# Walking a Minibinder Across a Bacterial Heme-Binding Protein

The target is a bacterial heme-binding protein.

Target sequence: MAITLEEAKLILDGAIAQAEELNIKVSAAVVDGGGRLIAMNKMDGAIWASGYGCIGKAVGSSAFGRPSGEMQERADQPTPRGVAAASGGEMILGQGAVPIIRNGVVEGACGVGGGTSQQDEDCAKAGVAKL

Starting binder, a 94-residue minibinder: GREERLEEAFREALRSGDVDAVEAVVLEAKEHGLLVEVAALLGEEPVSFLSLNKVYNIVVKDPEAFEHLKARAREVAAAHPRDPDAESFREQLR

Co-folded model of the target and the binder:
């Protein structure tokens, strides 16, 4: 069953709540299983680039079905690099996104930008845990 | 030793704009109790909003290091008033 807008909002609220606990300002995005944006929030005070970062990382995580931090270690290998390039530059293979998996199916991903790499991933995990 | 190497690495990361290097150096400084020393260097180097944001995320809960961050961020925001991140940082520092 595809991720609904209401589910995406719950994920985004969870990611932002974690950022608030960390005293940081982030952008968070939820994409579907095809890597298309469902919803995103930019916190007041989050740097401008974080909006692009959260979406790109979510796309990468959705495409590979893995936390984007795991793909970061392989980003220069031929296949991950080639897939990112063939997608037209829409994915970012950097830490900060995690997939949304239900019943063994990658239904999308949540990505976060604006924190440290680990803070972004922690926020994404906290968001998905609300589902 | 370590302090001098971290300080030089931080200056180089700031000059190059390598935000991943900025994050890595500041995290190592935190691990070894050198956040204040590293944060003080923000006033001595050209620094981008992206680099300031990486430092912010690590020093925000260290009061003395955070004062160095706040002072430098205000200078950079005042020098670049049309940059959208000048407003982002004014909000972060409220």
């Amino acid at each position: 069953m595809a991720i609904t807008l209401e589910e995406a909002k719950l994920i985004l609220d969870g990611a932002i709540a974690q950022a608030e606990e960390l005293n940081i300002k982030v952008s968070a995005a939820v994409v579907d299983g095809g890597g298309r944006l469902i919803a995103m929030n930019k916190m007041d005070g989050a740097i401008w680039a974080s909006g692009y970062g959260c979406i790109g990382k979510a796309v990468g995580s959705s495409a590979f079905g893995r936390p984007s931090g795991e793909m970061q270690e392989r980003a220069d290998q031929p296949t991950p690099r080639g897939v990112a390039a063939a997608s037209g530059g829409e994915m970012i293979l950097g830490q900060g996104a995690v997939p949304i998996i239900r019943n063994g199916v990658v239904e999308g991903a949540c990505g976060v930008g604006g924190g440290t790499s680990q803070q972004d991933e922690d926020c994404a995990k906290a968001g998905v845990a609300k589902l | 030793g370590r302090e001098e190497r971290l300080e030089e690495a931080f200056r180089e990361a700031l000059r190059s704009g390598d935000v991943d290097a900025v994050e890595a150096v500041v995290l190592e400084a935190k691990e070894h109790g050198l956040l204040v020393e590293v944060a003080a260097l923000l006033g001595e180097e050209p620094v981008s909003f992206l680099s300031l944001n990486k430092v912010y995320n690590i020093v925000v809960k260290d009061p003395e290091a955070f004062e160095h961050l706040k002072a430098r961020a205000r200078e950079v925001a005042a020098a670049h008033p049309r940059d959208p991140d000048a407003e982002s940082f004014r909000e972060q520092l409220r």

Every structure and every verdict on binding below comes from computer modelling, not from a laboratory measurement.

## E91V

The first candidate carries the replacement E91V, on helix 6 of the binder. By the model, it is more likely to bind than the template, meaning the best design so far, which here is the starting design. In the template, the binder's E91 lies against the target's loop residues D44 and G45, and E91 and D44 are both negatively charged. V91 still touches both residues but carries no charge. Nearby, the binder's D85 also gains contact with the target's W48. Relief of the repulsion at D44 is a likely reason for the improvement. V91 is carried forward into the template.

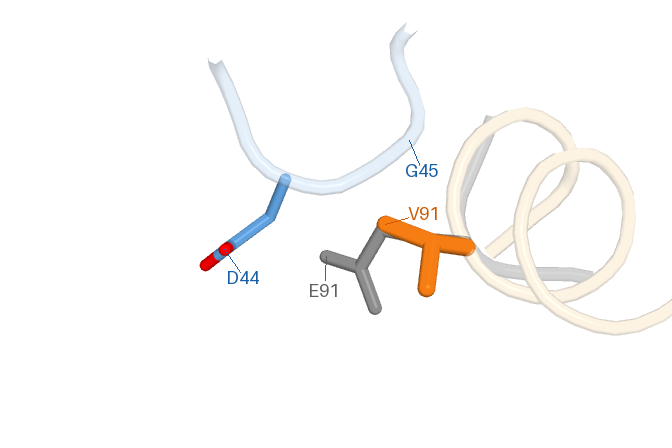
Close-up of E91V, with the old side chain in gray, the new one in orange and the target's D44 and G45 in blue. Only one of the repeated predictions is pictured each time, with dashes for its possible hydrogen bonds; the text counts only contacts that most of the models share.

## E23K

E23K changes a residue on helix 2 of the binder, and the predicted effect is strongly negative. In the template, E23 rests against the target's T116 and its side chain hydrogen-bonds to the backbone of S117. With K23, the model no longer settles on a believable placement of the binder, so there are no new contacts to interpret. Lysine reverses the charge of glutamate, and that reversal probably does not suit this spot. The template keeps E23.

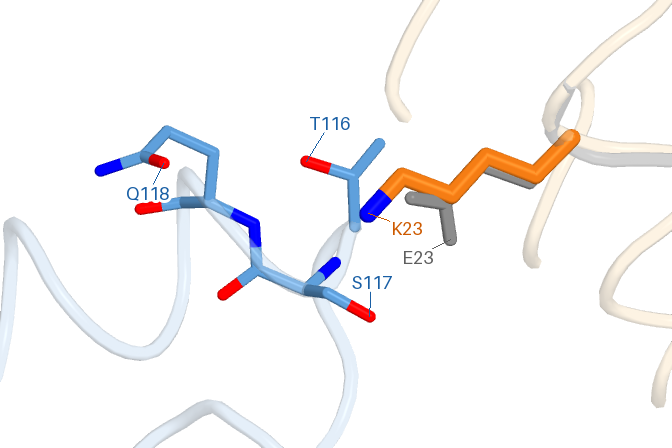
Close-up of E23K, laid onto the earlier design's pose, beside the target's T116, S117 and Q118.

## V60R

V60R sits near the end of helix 4, and this candidate ranks lower than the template. V60 is a small hydrophobic residue lying against the target's N23. R60 keeps that contact and adds side-chain hydrogen bonds to the backbone of L22 and N23. Its neighbors on the binder lose ground, however: Y56 gives up its hydrogen bond to the backbone of N23, N57 its contact with I24, and K61 its hydrogen bond to the backbone of E21. The larger, charged side chain may gain its own bonds at the expense of those around it. V60 stays.

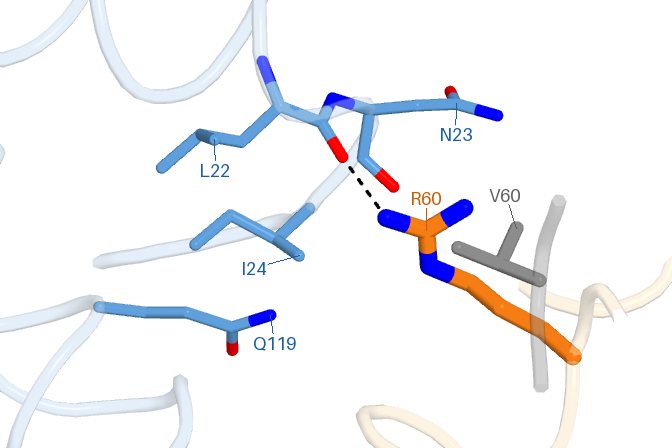
Close-up of V60R, with the target's L22, N23, I24 and Q119.

## E23A

Back on helix 2, E23A makes the modelled interface deteriorate, though not as severely as E23K does. Alanine is too short to do what glutamate does here. The contact with the target's T116 and the hydrogen bond to the backbone of S117 both disappear, and A23 has no lasting contact of its own. Losing that polar anchor plausibly accounts for the drop. Again the template keeps E23.

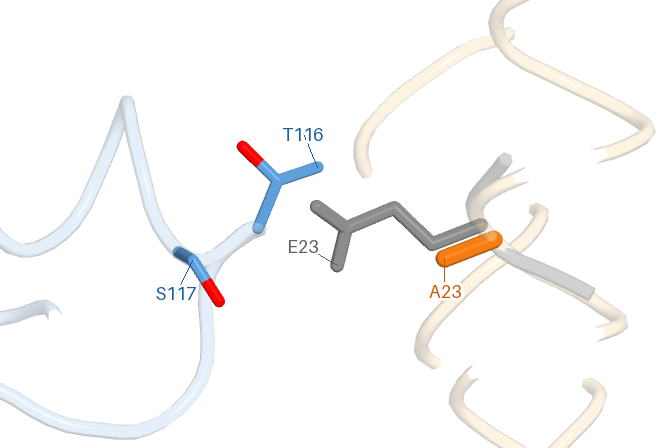
Close-up of E23A, with the target's T116 and S117.

## N57Y

N57Y, in the middle of helix 4, is predicted to weaken binding by a large margin. N57 is a busy residue in the template. It touches the target's I24 and G115, its side chain hydrogen-bonds to the backbone of G114, and its own backbone hydrogen-bonds to Q119. For Y57 the model offers no trustworthy arrangement of the two proteins, so the fate of each contact is unknown. Tyrosine is much bulkier than asparagine, and a lack of room is a reasonable guess. N57 is retained.

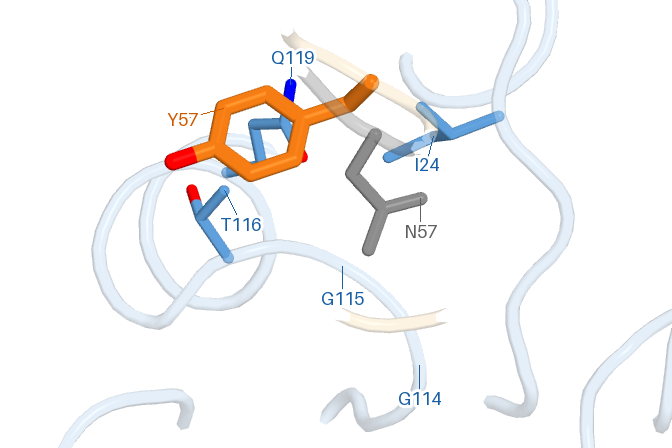
Close-up of N57Y, laid onto the earlier design's pose, beside the target's I24, G114, G115, T116 and Q119.

## F49K

With F49K, also on helix 4, the candidate is far less likely to bind, by the model. F49 has only a marginal contact with the target's I47, so that contact alone seems too small to explain such a large loss. With K49 the predicted complex becomes unreliable, and the contacts cannot settle the matter. What is certain is that a hydrophobic aromatic side chain has given way to a charged one. F49 remains in the template.

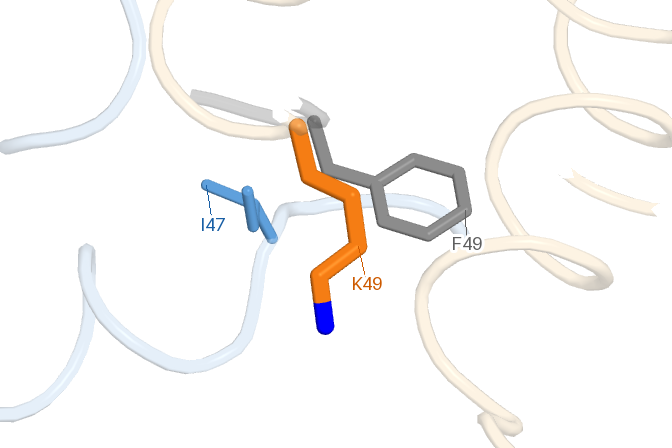
Close-up of F49K, with the target's I47.

## K54N

K54N, one turn further along helix 4, ranks far lower than the template. The side chain of K54 hydrogen-bonds to the backbone of the target's G115. N54 is still polar but shorter, and it holds no lasting contact with the target. Insufficient reach is the simplest reading. The template goes on with K54.

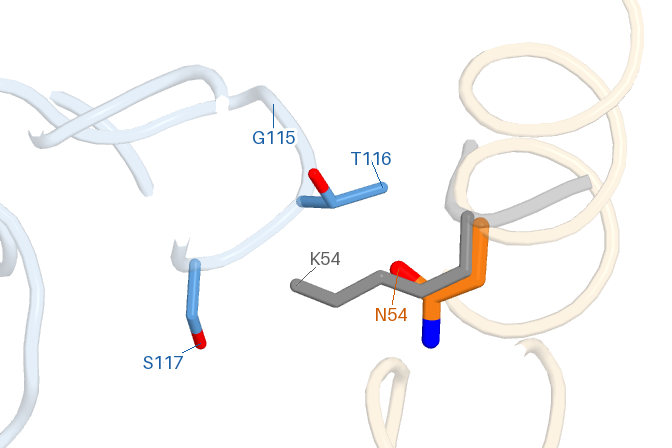
Close-up of K54N, with the target's G115, T116 and S117.

## F89R

F89R returns to helix 6, and the predicted effect is again strongly negative. F89 lies against the target's I47, one hydrophobic side chain against another. R89 puts a positive charge in that place, and the model cannot position the binder with any assurance. A charged group is probably a poor partner for I47. F89 is kept.

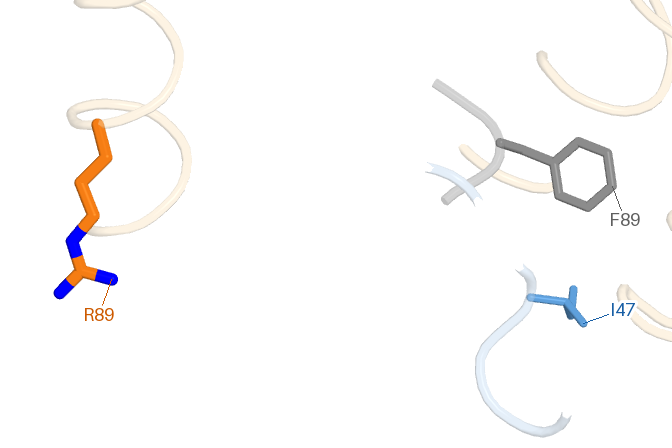
Close-up of F89R, laid onto the earlier design's pose, beside the target's I47.

## P84Y

P84Y, near the start of helix 6, gives a candidate that is less likely to bind, by the model. P84 touches the target's W48. Y84 retains that contact and adds more, reaching K42 with both a contact and a hydrogen bond. The one recorded loss is elsewhere, where the binder's V60 no longer touches N23. Local gains therefore come with a lower rank, and the contacts do not fully explain why. The template retains P84.

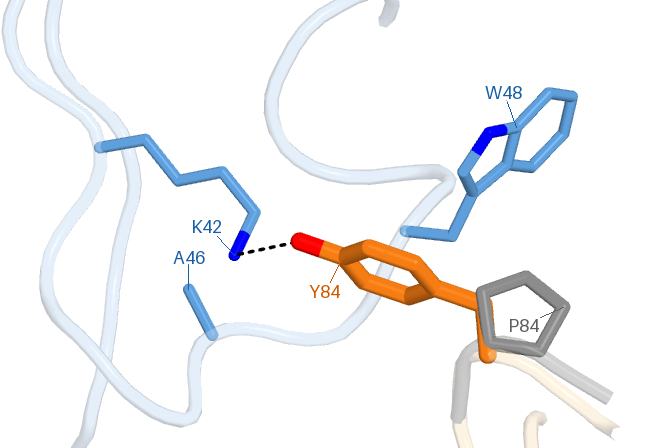
Close-up of P84Y, with the target's K42, A46 and W48.

## R82E

R82E lies in the loop just before helix 6, and it leaves the prediction essentially unchanged. Neither R82 nor E82 has a lasting contact with the target. Even a full reversal of charge seems to matter little here, probably because the side chain is not part of the interface. With nothing gained, R82 stays in the template.

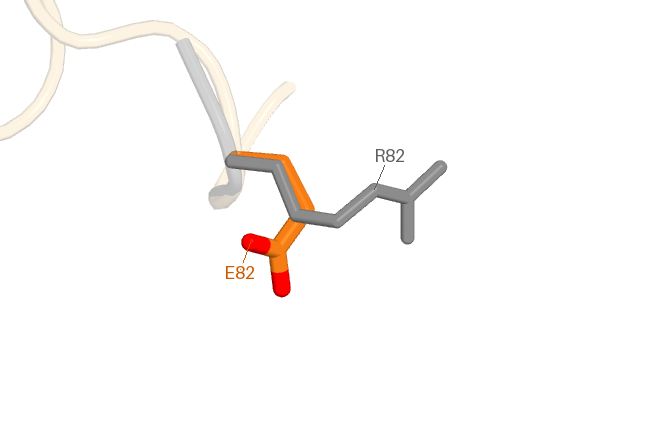
Close-up of R82E, where no target residue is close enough to be drawn.

## D85E

D85E, on helix 6, is predicted to weaken binding. The two side chains carry the same charge, and glutamate is only slightly longer. E85 even preserves every contact D85 has: it touches the target's I47 and W48 and hydrogen-bonds to the backbone of W48. The change appears next door, where the binder's S88 loses its hydrogen bond to the backbone of A46. The extra length may disturb the fit around it. D85 is kept.

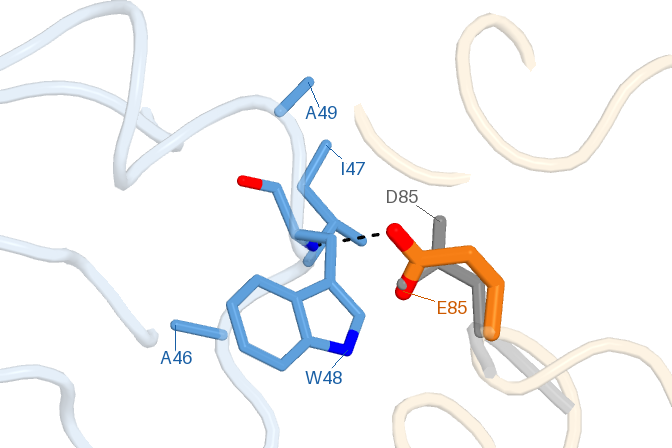
Close-up of D85E, with the target's A46, I47, W48 and A49.

## S88M

At S88M, one turn along helix 6, the modelled interface deteriorates sharply. S88 is small and polar, touching the target's G45 and hydrogen-bonding to the backbone of A46. M88 touches more of the target, namely G45, A46 and I47, and the binder's L50 gains contact with I47 as well. The hydrogen bond is gone, though, because methionine's side chain cannot replace it. That loss, or the added bulk, may outweigh the wider contact. S88 remains.

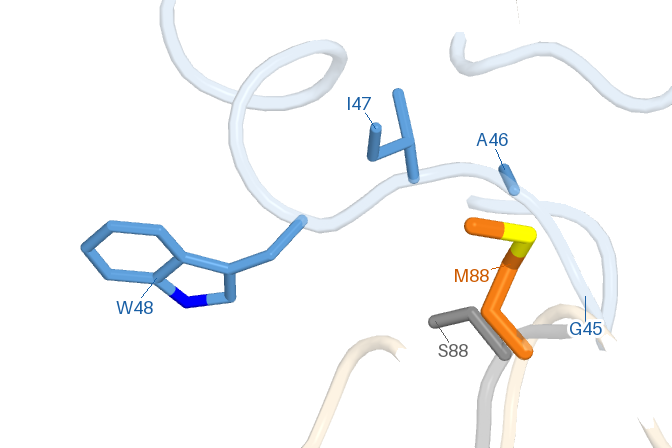
Close-up of S88M, with the target's G45, A46, I47 and W48.

## I58M

I58M, on helix 4, ranks far lower than the template. Both side chains are hydrophobic, and both touch the target's T116. No other contact is recorded as changing, so the contacts do not explain the size of this loss. Methionine is more flexible than isoleucine and differently shaped, but whether that is the cause remains open. I58 stays in place.

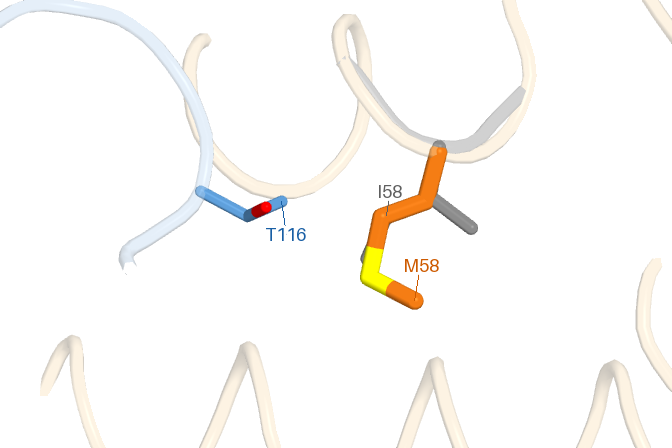
Close-up of I58M, with the target's T116.

## Q92R

Q92R, toward the end of helix 6, is predicted to strengthen binding. Q92 touches the target's K25 and G45, and its side chain hydrogen-bonds to the backbone of G45. R92 does all of this too. Meanwhile the binder's Y56 loses its hydrogen bond to the backbone of N23, which makes the gain harder to account for. The contacts show that arginine fits the role, not why it does better. R92 joins V91 in the template.

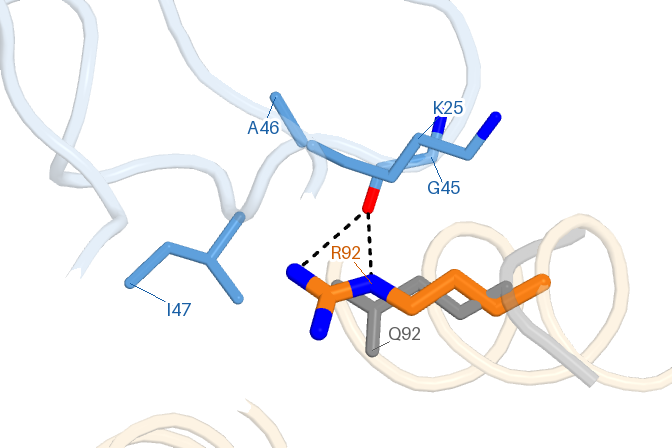
Close-up of Q92R, with the target's K25, G45, A46 and I47.

## R92Y

R92Y changes the same position again, and this candidate is much less likely to bind, by the model. Y92 still touches the target's K25 but loses both its contact with G45 and the hydrogen bond to that residue's backbone. Elsewhere on the binder, Y56 regains its bond to the backbone of N23, while K61 loses contact with L22 and V91 with D44. The missing bond to G45 is a plausible cause. R92 is retained.

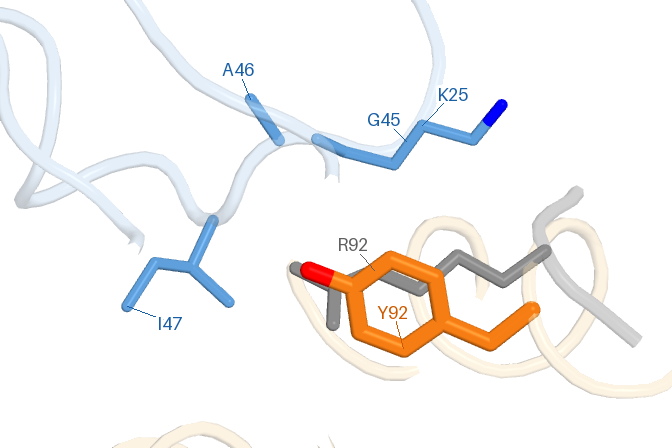
Close-up of R92Y, with the target's K25, G45, A46 and I47.

## K54M

K54M revisits helix 4, and the modelled interface improves. The side chain of K54 hydrogen-bonds to the backbone of the target's G115. M54 gives up that bond and lies against T116 instead. Methionine is long, like lysine, but uncharged and hydrophobic, so contact with T116 may repay the lost bond. This also fits the earlier N54, which had neither interaction. The template now carries V91, R92 and M54.

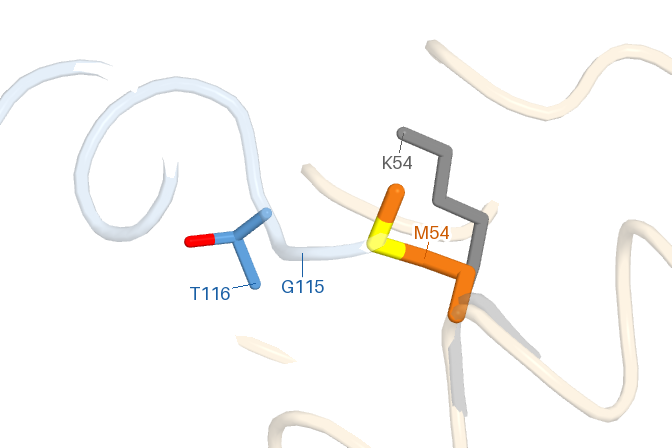
Close-up of K54M, with the target's G115 and T116.

## R92E

With R92E, on helix 6, the predicted effect is strongly negative. E92 stays in contact with the target's K25, and opposite charges might be expected to help there. Yet the hydrogen bond to the backbone of G45 is lost, and the binder's V91 loses contact with both D44 and G45. Y56 recovers its bond to the backbone of N23, as it does with Y92, again without rescuing the rank. Losing the hold on G45 is the likelier reason. R92 stays.

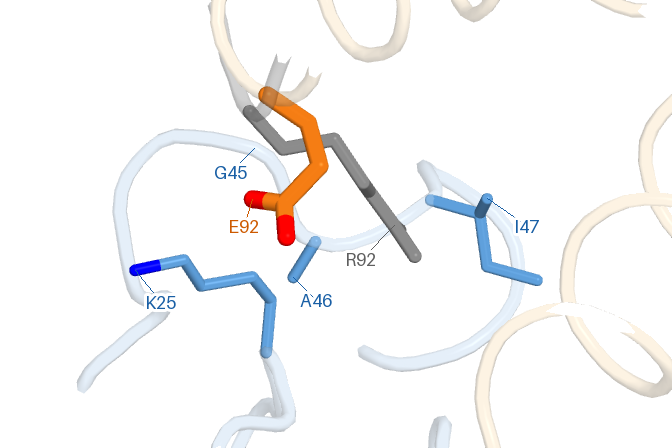
Close-up of R92E, with the target's K25, G45, A46 and I47.

## N57H

N57H, on helix 4, makes the candidate rank far lower. H57 reproduces the listed contacts of N57: it touches the target's I24 and G115, its side chain bonds to the backbone of G114, and its backbone bonds to Q119. The binder as a whole, however, shifts its position on the target. Histidine's larger ring may be what forces the move, but the contacts alone do not explain the loss. N57 remains in the template.

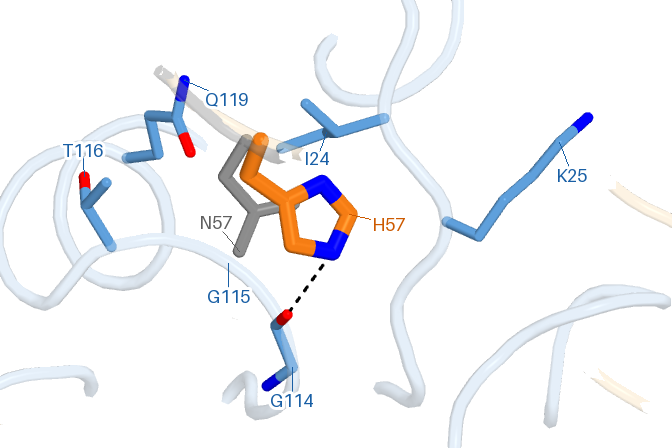
Close-up of N57H, with the target's I24, K25, G114, G115, T116 and Q119.

## D85R

D85R, on helix 6, is predicted to weaken binding severely. R85 still touches the target's W48 but loses contact with I47 and the side-chain hydrogen bond to the backbone of W48. Around it on the binder, P84 loses contact with W48, and S88 exchanges its bond to the backbone of A46 for contact with I47. Arginine is larger than aspartate and opposite in charge, and either difference could upset this corner. D85 is kept.

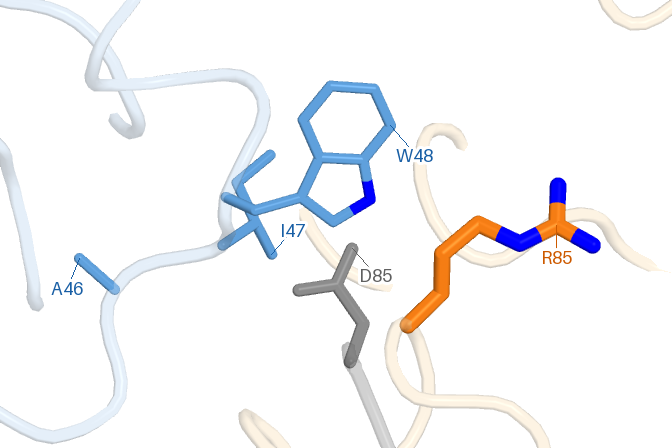
Close-up of D85R, with the target's A46, I47 and W48.

## The best design

The best design combines E91V, Q92R and K54M, and it ranks far higher than the starting binder.

Best binder sequence: GREERLEEAFREALRSGDVDAVEAVVLEAKEHGLLVEVAALLGEEPVSFLSLNMVYNIVVKDPEAFEHLKARAREVAAAHPRDPDAESFRVRLR

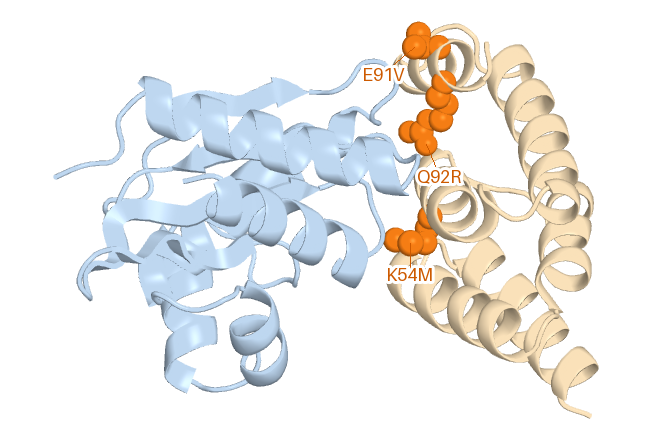
The whole final complex, with the target in pale blue, the binder in pale orange and the side chains that differ from the start as orange spheres.

## What this target wants from a binder

The predictions favor a binder that reaches the backbone of the target's loops with well-fitted polar side chains and fills the gaps between them with modest hydrophobic ones.

Helix 6 shows this most clearly. Position 85 favors aspartate, which bonds to the backbone of W48; glutamate is predicted to be worse and arginine much worse. Position 88 favors a small polar serine near A46, not a bulky methionine. At position 92, glutamine and arginine both bond to the backbone of G45, and arginine ranks higher. Tyrosine and glutamate lose that bond and rank far lower. Beside D44, position 91 does better with neutral valine than with negatively charged glutamate.

On helix 2, position 23 wants glutamate to hold the backbone of S117. Removing the side chain is costly, and reversing its charge more so. On helix 4, position 57 wants asparagine, and both ring-bearing replacements do badly. Position 54 favors a long hydrophobic side chain against T116, with lysine second and the shorter asparagine far behind. Position 58 favors isoleucine even over methionine, for reasons the contacts leave open, and position 60 favors valine over arginine.

Charge is best kept away from F49 and F89, near I47, and proline is preferred to tyrosine at position 84. Position 82, away from the interface, tolerates the one swap tried there. N53 and K61 also bond to the target's backbone in the final model, but neither was varied, so their importance is untested.

A broader lesson is that more contact does not guarantee a better prediction. R60, Y84 and M88 all gain interactions of their own and still rank lower, so a new side chain should be judged by what its neighbors lose as well as by what it touches.